Target, a PilZ domain-containing protein from Oceanospirillaceae: MRNQQRFIRHPDEIPLELQVVEAVCDSAHLSMPLGLLCRSAAMLATGQQVSISTGDLAHAAAITGKIEWCRAHLDHYELHIRFTSDEHAQRMRMFEQVCHIRRYRQWVQEQQGRSLSEDEAALEWIAKYAALFPSNNL

Starting nanobody, numbered sequentially along the chain: QLQLVESGGGLVQAGGSLRLSCTASGSTGYMGWFRQGPGKEREFVAVIYWDGRRLYYVDSVKGRFTISRDNAKNTLYLQMNSLKSEDTAVYYCAAGRNEGLFLLDYWGKGTRVTVSS

Predicted starting complex, target first:
């Protein structure tokens, strides 16, 4: 069964860079409702567009999204980002799988003392979590 | 858009064998098999990477099931031997595009395997 959540939670341990950008042509009709949930030290207003970078994981063209909501917590803000196109949402989902694999690899090293290669971590992550990872239904 | 079509399911007696196939409409990186038994959540069975060598099985099938692939035909296989009643499930093929670390984004409709005692 696929995960019924309509968002991916970005792992806090993996850096993600957001930069406010000028609005690009917004697709009024998106076929993929997948969103990204992440932490921010700064508040961002609903409707602001952002450029999303995954640091040393990203070599592709920039991914853009729009802030759907921002909620204050005690020591941070929680952002929900909607992507500006289905193509950008799909690319972000692909990168988020890599981010989750890297968080998993770190966790295994820290909690179990096992040093996995990236490929080994990917295989284990697929076995444990891939069936539940949020996806578009295209 | 990648499409996956499973085949090879059927009714088999315990101890018997079946071979499942899954044909992809294009090139893939990781490919795998998942299954969903009656009243259960979908569970992982096995996964194999494009090179045919990086692979992994759930413990309950290790030694009985063999995953393999033929990249010239874009086809994934699961040879299932020594079948048990608990192997009864709908088996799903899953795959990702062959592009970096892209994982299992696409799923087939499934093929039913019933193991009778």
């Amino acid at each position: 069964m696929r995960n019924q959540q309509r968002f991916i939670r970005h792992p806090d341990e993996i850096p993600l860079e957001l930069q406010v950008v000028e609005a690009v042509c917004d697709s009024a009709h998106l076929s993929m409702p997948l969103g990204l949930l992440c932490r921010s030290a700064a508040m961002l207003a609903t409707g602001q567009q952002v450029s999303i970078s995954t640091g040393d994981l990203a070599h592709a063209a920039a991914i853009t999204g729009k802030i759907e909501w921002c909620r204050a917590h005690l020591d941070h803000y929680e952002l929900h980002i909607r992507f500006t196109s289905d193509e950008h949402a799909q690319r972000m989902r692909m990168f988020e799988q890599v981010c989750h694999i890297r968080r998993y690899r770190q966790w295994v090293q820290e909690q179990q003392g096992r040093s996995l290669s990236e490929d080994e971590a990917a295989l284990e992550w697929i076995a444990k979590y891939a069936a539940l990872f949020p996806s578009n239904n295209l | 858009q990648l499409q996956l079509v499973e085949s090879g399911g059927g009714l088999v007696q315990a101890g018997g064998s079946l071979r499942l196939s899954c044909t992809a409409s294009g090139s893939t990186g990781y490919m795998g098999w998942f299954r969903q038994g009656p009243g259960k959540e979908r569970e992982f069975v096995a996964v194999i990477y494009w090179d045919g060598r990086r692979l992994y099985y759930v413990d309950s099938v290790k030694g009985r099931f063999t995953i393999s692939r033929d990249n010239a035909k874009n086809t994934l296989y699961l040879q299932m031997n020594s079948l048990k009643s608990e192997d009864t499930a709908v088996y799903y093929c899953a795959a990702g595009r062959n592009e970096g670390l892209f994982l299992l984004d696409y799923w087939g409709k499934g093929t039913r395997v019933t193991v009778s005692s």

All structures and binding changes described here were predicted by computation, not observed in experiments.

The first variant, Y30L/L103Y, changed CDR1 and CDR3 and ranked about the same as the starting design, which remained the template. Y30 had rested against target L123 and I126, whereas leucine only grazed I126. L103 had reached target Q97, I101, W125 and I126, while tyrosine met M94 and Q97. The pose shifted, and new contacts, including binder Y49 with target L123, may have offset the losses.

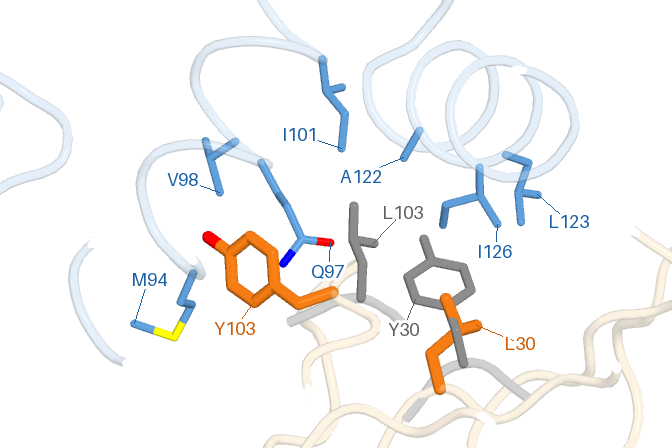
L103Y and Y30L near target M94, Q97, L123 and I126, with old side chains in gray, new ones in orange and target residues in blue. Throughout, dashed lines are the polar contacts of just the one model drawn; the discussion ignores those that don't recur across predictions.

R54V/Y56W, in and beside CDR2, underperformed in silico. In the template, R54 formed a salt bridge with target D119, and Y56 lay against target A127. Valine cannot pair with a carboxylate, and tryptophan needs more room than tyrosine. Either could have mattered, but the variant could not be placed reliably on the target.

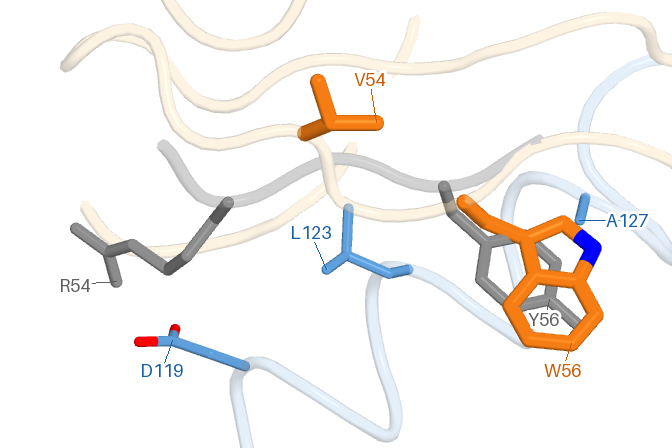
Y56W and R54V laid onto the template's pose, near target D119, L123 and A127.

Combining one CDR2 change with two in CDR3, R54Y/L101Y/L104F was expected to reduce affinity. It removed the charge facing target D119 and put aromatic rings where leucines had met target V98 and I126. Its binding geometry was uncertain, so crowding against these helical residues was only a possibility.

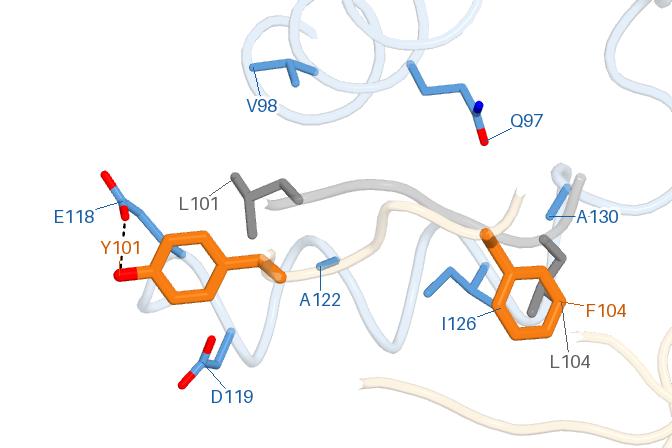
L101Y and L104F near target V98, E118, I126 and A130.

L55T/G100T/L103I ranked worse than the template. L55 in CDR2 had only brushed target L123, and G100 in CDR3 had no consistent partner, but L103 had nestled among target Q97, I101, W125 and I126. Isoleucine branches closer to the backbone and may have fitted there differently, though no dependable pose emerged to separate its effect from those of the threonines.

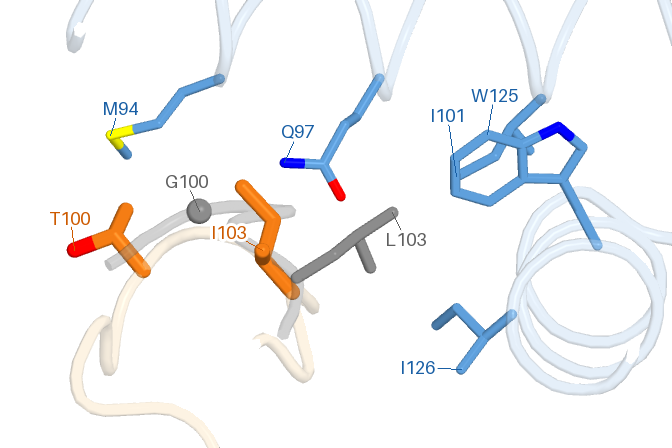
L103I and G100T near target M94, Q97, I101, W125 and I126.

A pair of phenylalanines, V47F/L104F, was expected to hurt binding. V47, at the start of CDR2, and L104, in CDR3, had both leaned on target I126. Enlarging both may have left too little room for that side chain, although the model did not settle on an arrangement for the variant.

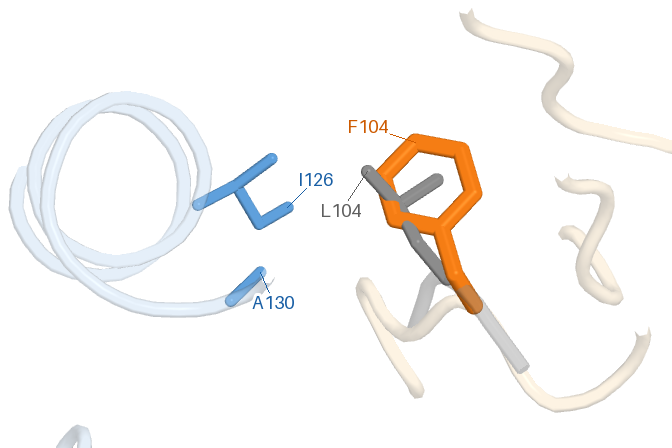
L104F beside target I126 and A130.

Y30D/V47T/L101N underperformed the template in silico. The original side chains had offered nonpolar surface to the target: Y30 to L123 and I126, V47 to I126, and L101 to V98. The new contacts could not be assigned with confidence, but burying charged or polar groups against hydrocarbon costs them their hydration, a plausible source of the loss.

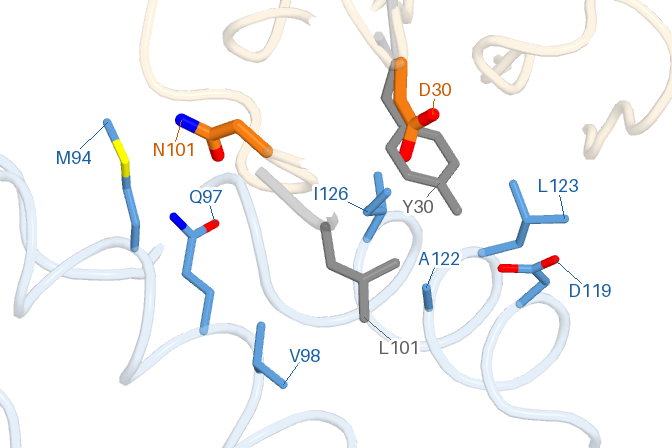
Y30D and L101N superimposed on the template's pose, with target V98, D119, L123 and I126.

With Y30D/F102I, the nanobody ranked worse. Y30 had covered target L123 and I126, and F102 in CDR3 had touched target M94. Aspartate might have been unwelcome beside that nonpolar patch and the acidic target D119. The pose was too uncertain to confirm this or to rule out the isoleucine.

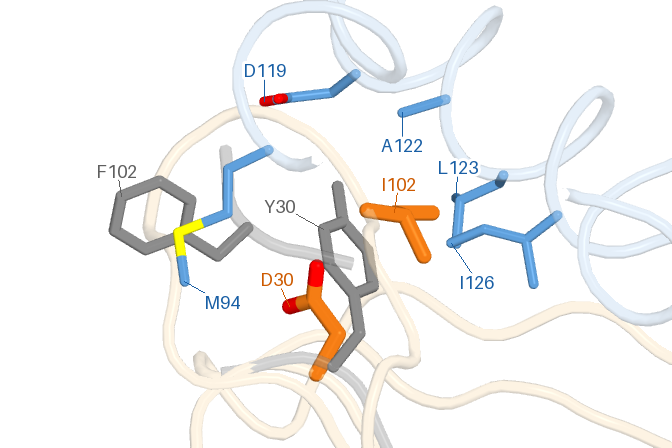
F102I and Y30D laid onto the template's pose, near target M94, D119, L123 and I126.

V47F/R97S/F102M was expected to reduce affinity. Binder R97, in CDR3, had made no lasting contact, while V47 and F102 had met target I126 and M94, respectively. No trustworthy complex was obtained. V47F had now appeared in two poorer variants, suggesting limited space at that position, though it had not been tested alone.

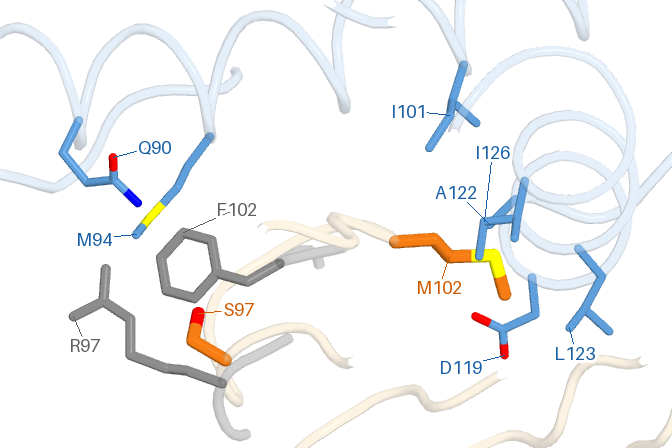
F102M and R97S overlaid on the template's pose, with target Q90, M94, D119 and I126.

Y30H/Y49R/L103V, with a change in each CDR, ranked far better and became the template. H30 kept the contact with target L123, gave up I126 and formed a hydrogen bond to D119. Y49 had lacked a steady partner, but R49 formed a salt bridge with target D119 and lay along L123. Arginine suits such a spot because its aliphatic stem can cover a leucine while its tip pairs with an acid. V103 retained only target Q97 from the leucine's former neighbours.

Elsewhere, binder R54 moved its salt bridge from target D119 to E120, binder F34 and E41 gained target A130 and L132, and binder Y56 left target A127. Better polar pairing around the target's acids was a likely contributor, but the three changes could not be credited separately.

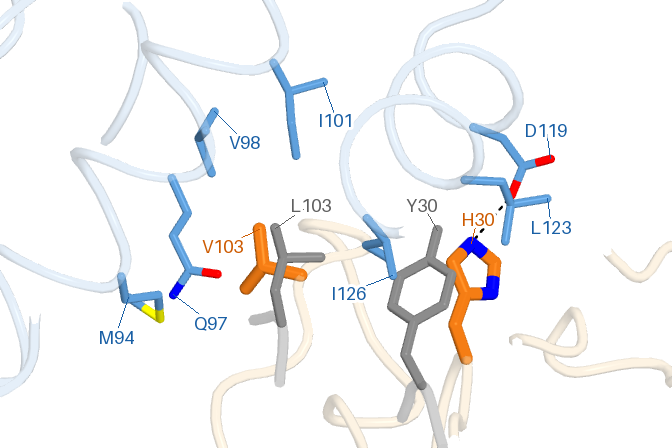
L103V and Y30H near target Q97, I101, D119, L123 and I126.

F102G/D105N, both in CDR3, outperformed this new template in silico and was carried forward in its place. F102 had by then been lying against target E118 and D119, and glycine left just a faint contact with target I126. D105 had only skimmed target R93, M94 and Q97. N105 hydrogen-bonded to R93 and Q97, rested on M94 and made backbone-mediated hydrogen bonds with target Q90. Binder E99 also reached target M94.

An amide can both donate and accept hydrogen bonds, which probably suited this polar stretch of helix. Removing a hydrophobic ring from between two acids may also have helped.

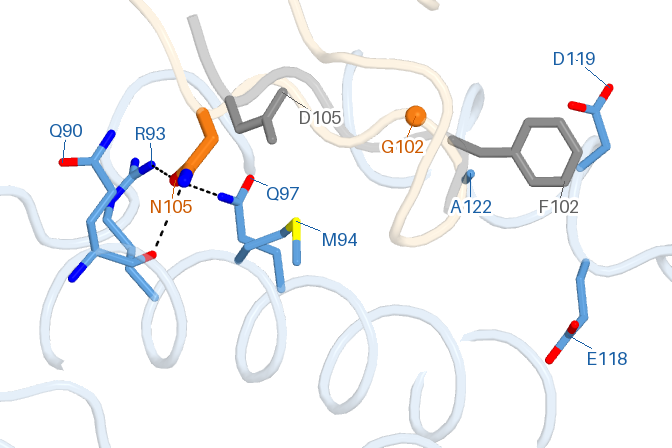
D105N and F102G near target Q90, R93, M94, Q97, E118 and D119.

The CDR3 changes L101I/L104H/N105E were expected to hurt. The new isoleucine kept target V98, I101 and E118, and H104 still met target I126. E105, however, held only target M94 and lost the hydrogen bonds to Q90, R93 and Q97, while binder E99 slipped off M94. The missing bonds offered the simplest explanation, although a polar histidine against I126 could have added a cost.

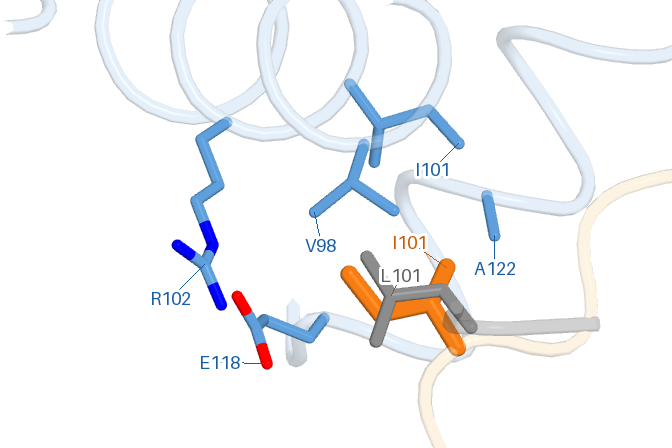
Binder L101I among target V98, I101, R102, E118 and A122.

R54K/Y56F/L101I ranked level with the template and was not kept. K54 stayed on target L123 but lacked the arginine's salt bridge to E120. F56 added target E124 to its L123 contact, and the new isoleucine added target R102 to V98, I101 and E118. Binder E99 and V103 left target M94, and N105 lost a backbone hydrogen bond to target Q90. The E120 bridge thus appeared dispensable, or at least replaceable by extra packing.

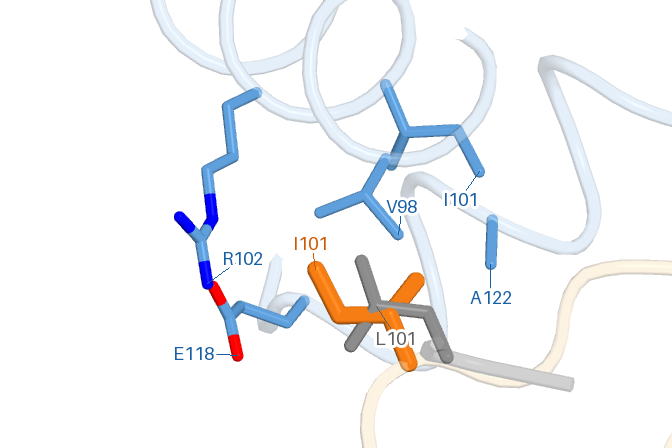
Binder L101I with target V98, I101, R102 and E118.

V47W/V103F underperformed by a wide margin in silico. W47 touched target L123 and I126 as valine had, and F103 added target V98 to M94 and Q97. The losses came at neighbouring positions, where binder H30 and R49 both came off target L123 and E99 came off target M94. The larger rings may have propped the surfaces apart while keeping their own contacts.

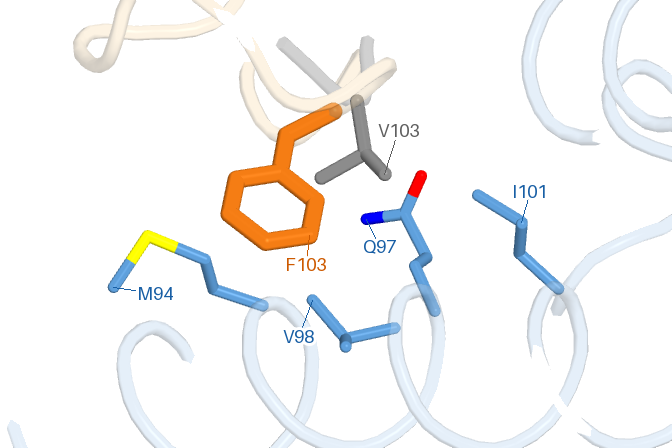
V103F near target M94, Q97, V98 and I101.

L101M/Y106H, in CDR3, was expected to leave affinity about unchanged, and the template stayed. Methionine kept target V98 but not I101 or E118, and histidine lost the tyrosine's marginal contact with target Q90. Binder V103 gained target V98, while N105 shed its hydrogen bond to target R93 and one to Q90. Part of the asparagine's network could apparently go without a clear penalty.

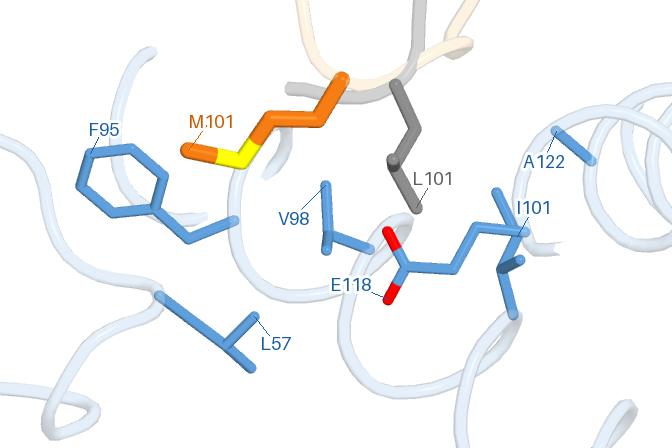
L101M near target L57, F95, V98, I101 and E118.

E99K/G100T/L101K, three consecutive CDR3 changes, ranked neither better nor worse and was set aside. K99 exchanged the glutamate's contact with target M94 for a light touch on D119, and T100 stayed peripheral, as glycine had been. K101 only grazed target M94, V98 and I101, replacing the leucine's firmer packing. Binder R49 also lost its salt bridge to target D119, and V103 left target M94. The contacts did not explain why these losses cost so little.

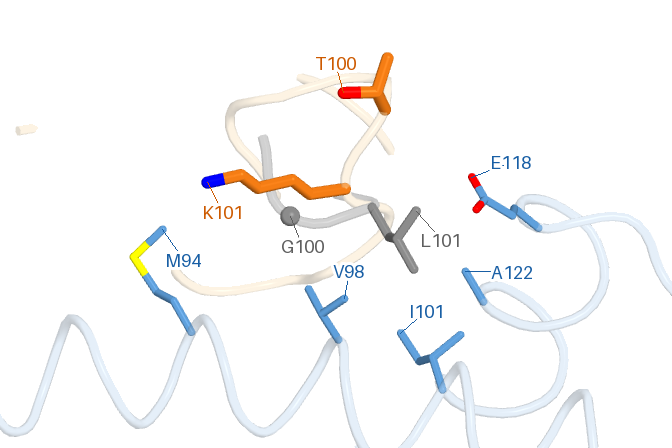
L101K and G100T near target M94, V98, I101 and E118.

The related E99K/G100T/L101I matched the template in silico and was not adopted. K99 again left target M94 and brushed D119, T100 found no regular partner, and the isoleucine barely reached target V98. Binder N105 lost a backbone hydrogen bond to target Q90. Similar results with a charged and a nonpolar residue at binder position 101 suggested that this part of the loop was fairly permissive.

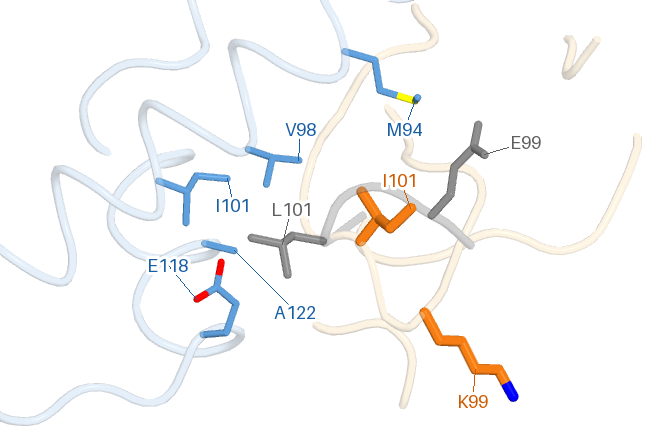
Binder L101I and E99K near target M94, V98, I101 and E118.

R49Y/V103I/N105D was expected to reduce affinity sharply. It restored the starting residues at 49 and 105 and enlarged the valine that had met target M94 and Q97. Gone were the arginine that paired with target D119 and the amide that bonded to target Q90, R93 and Q97. Disturbing both polar sites at once was a plausible cause, but the variant had no reliable pose in which to check it.

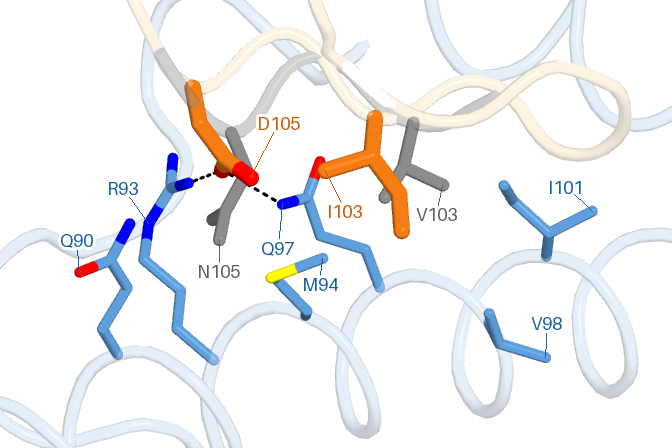
N105D and V103I near target Q90, R93, M94 and Q97.

H30Y/V47M/L101W ranked far worse. Y30 hydrogen-bonded to target D119 in place of the histidine's contact with L123, M47 retained target L123 and I126, and W101 kept target V98 but lost I101 and E118. Binder F34, E41 and R49 also parted from target A130, L132 and L123, respectively. Such scattered losses suggested that the added bulk had disturbed how the whole nanobody sat.

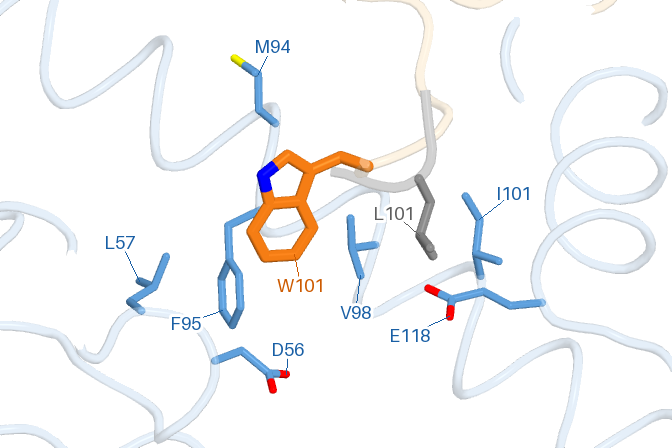
L101W near target L57, M94, F95, V98, I101 and E118.

The best design overall carried Y30H/Y49R/F102G/L103V/D105N. It ranked far better than the start and had a confidently predicted interface.

Its sequence: QLQLVESGGGLVQAGGSLRLSCTASGSTGHMGWFRQGPGKEREFVAVIRWDGRRLYYVDSVKGRFTISRDNAKNTLYLQMNSLKSEDTAVYYCAAGRNEGLGVLNYWGKGTRVTVSS

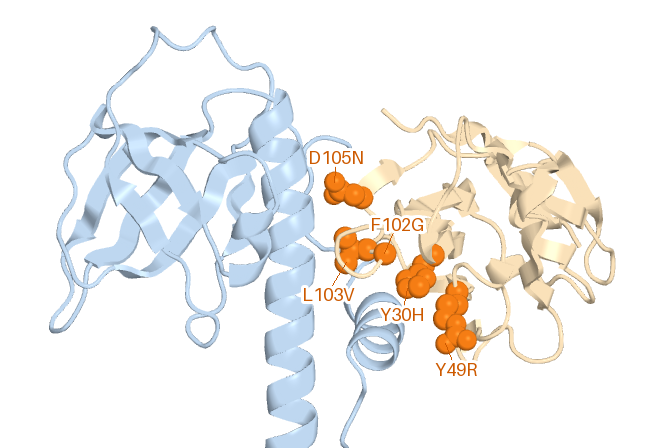
The whole final complex, with the target in pale blue, the binder in pale orange and side chains that differ from the start as orange spheres.

Against this target, the predictions favored compact nonpolar packing flanked by two polar sites. At the first, binder R49 and R54 paired with target D119 and E120 and joined H30 and Y56 around target L123. Long, positively charged side chains seemed to suit this site, although each salt bridge was lost in one variant without a clear cost. At the second, binder N105 hydrogen-bonded to target Q90, R93 and Q97, and designs with this amide ranked above the related variants carrying aspartate or glutamate.

For packing, the favored residues were aliphatic: V47 and L104 against target I126, and V103 against target M94 and Q97, with no side chain needed at binder position 102. In the framework, F34, E41, R42 and F44 held the target's A127 to L132 stretch and were never varied. Binder positions 99 to 101 were more forgiving, with isoleucine, methionine and lysine all tolerated at 101.

The predictions argued against larger residues at binder position 47, rings at 104, aspartate at 30, and bulky combinations that included F103 or W101. Every variant combined several changes, so these preferences were inferred from patterns and not established for any single position.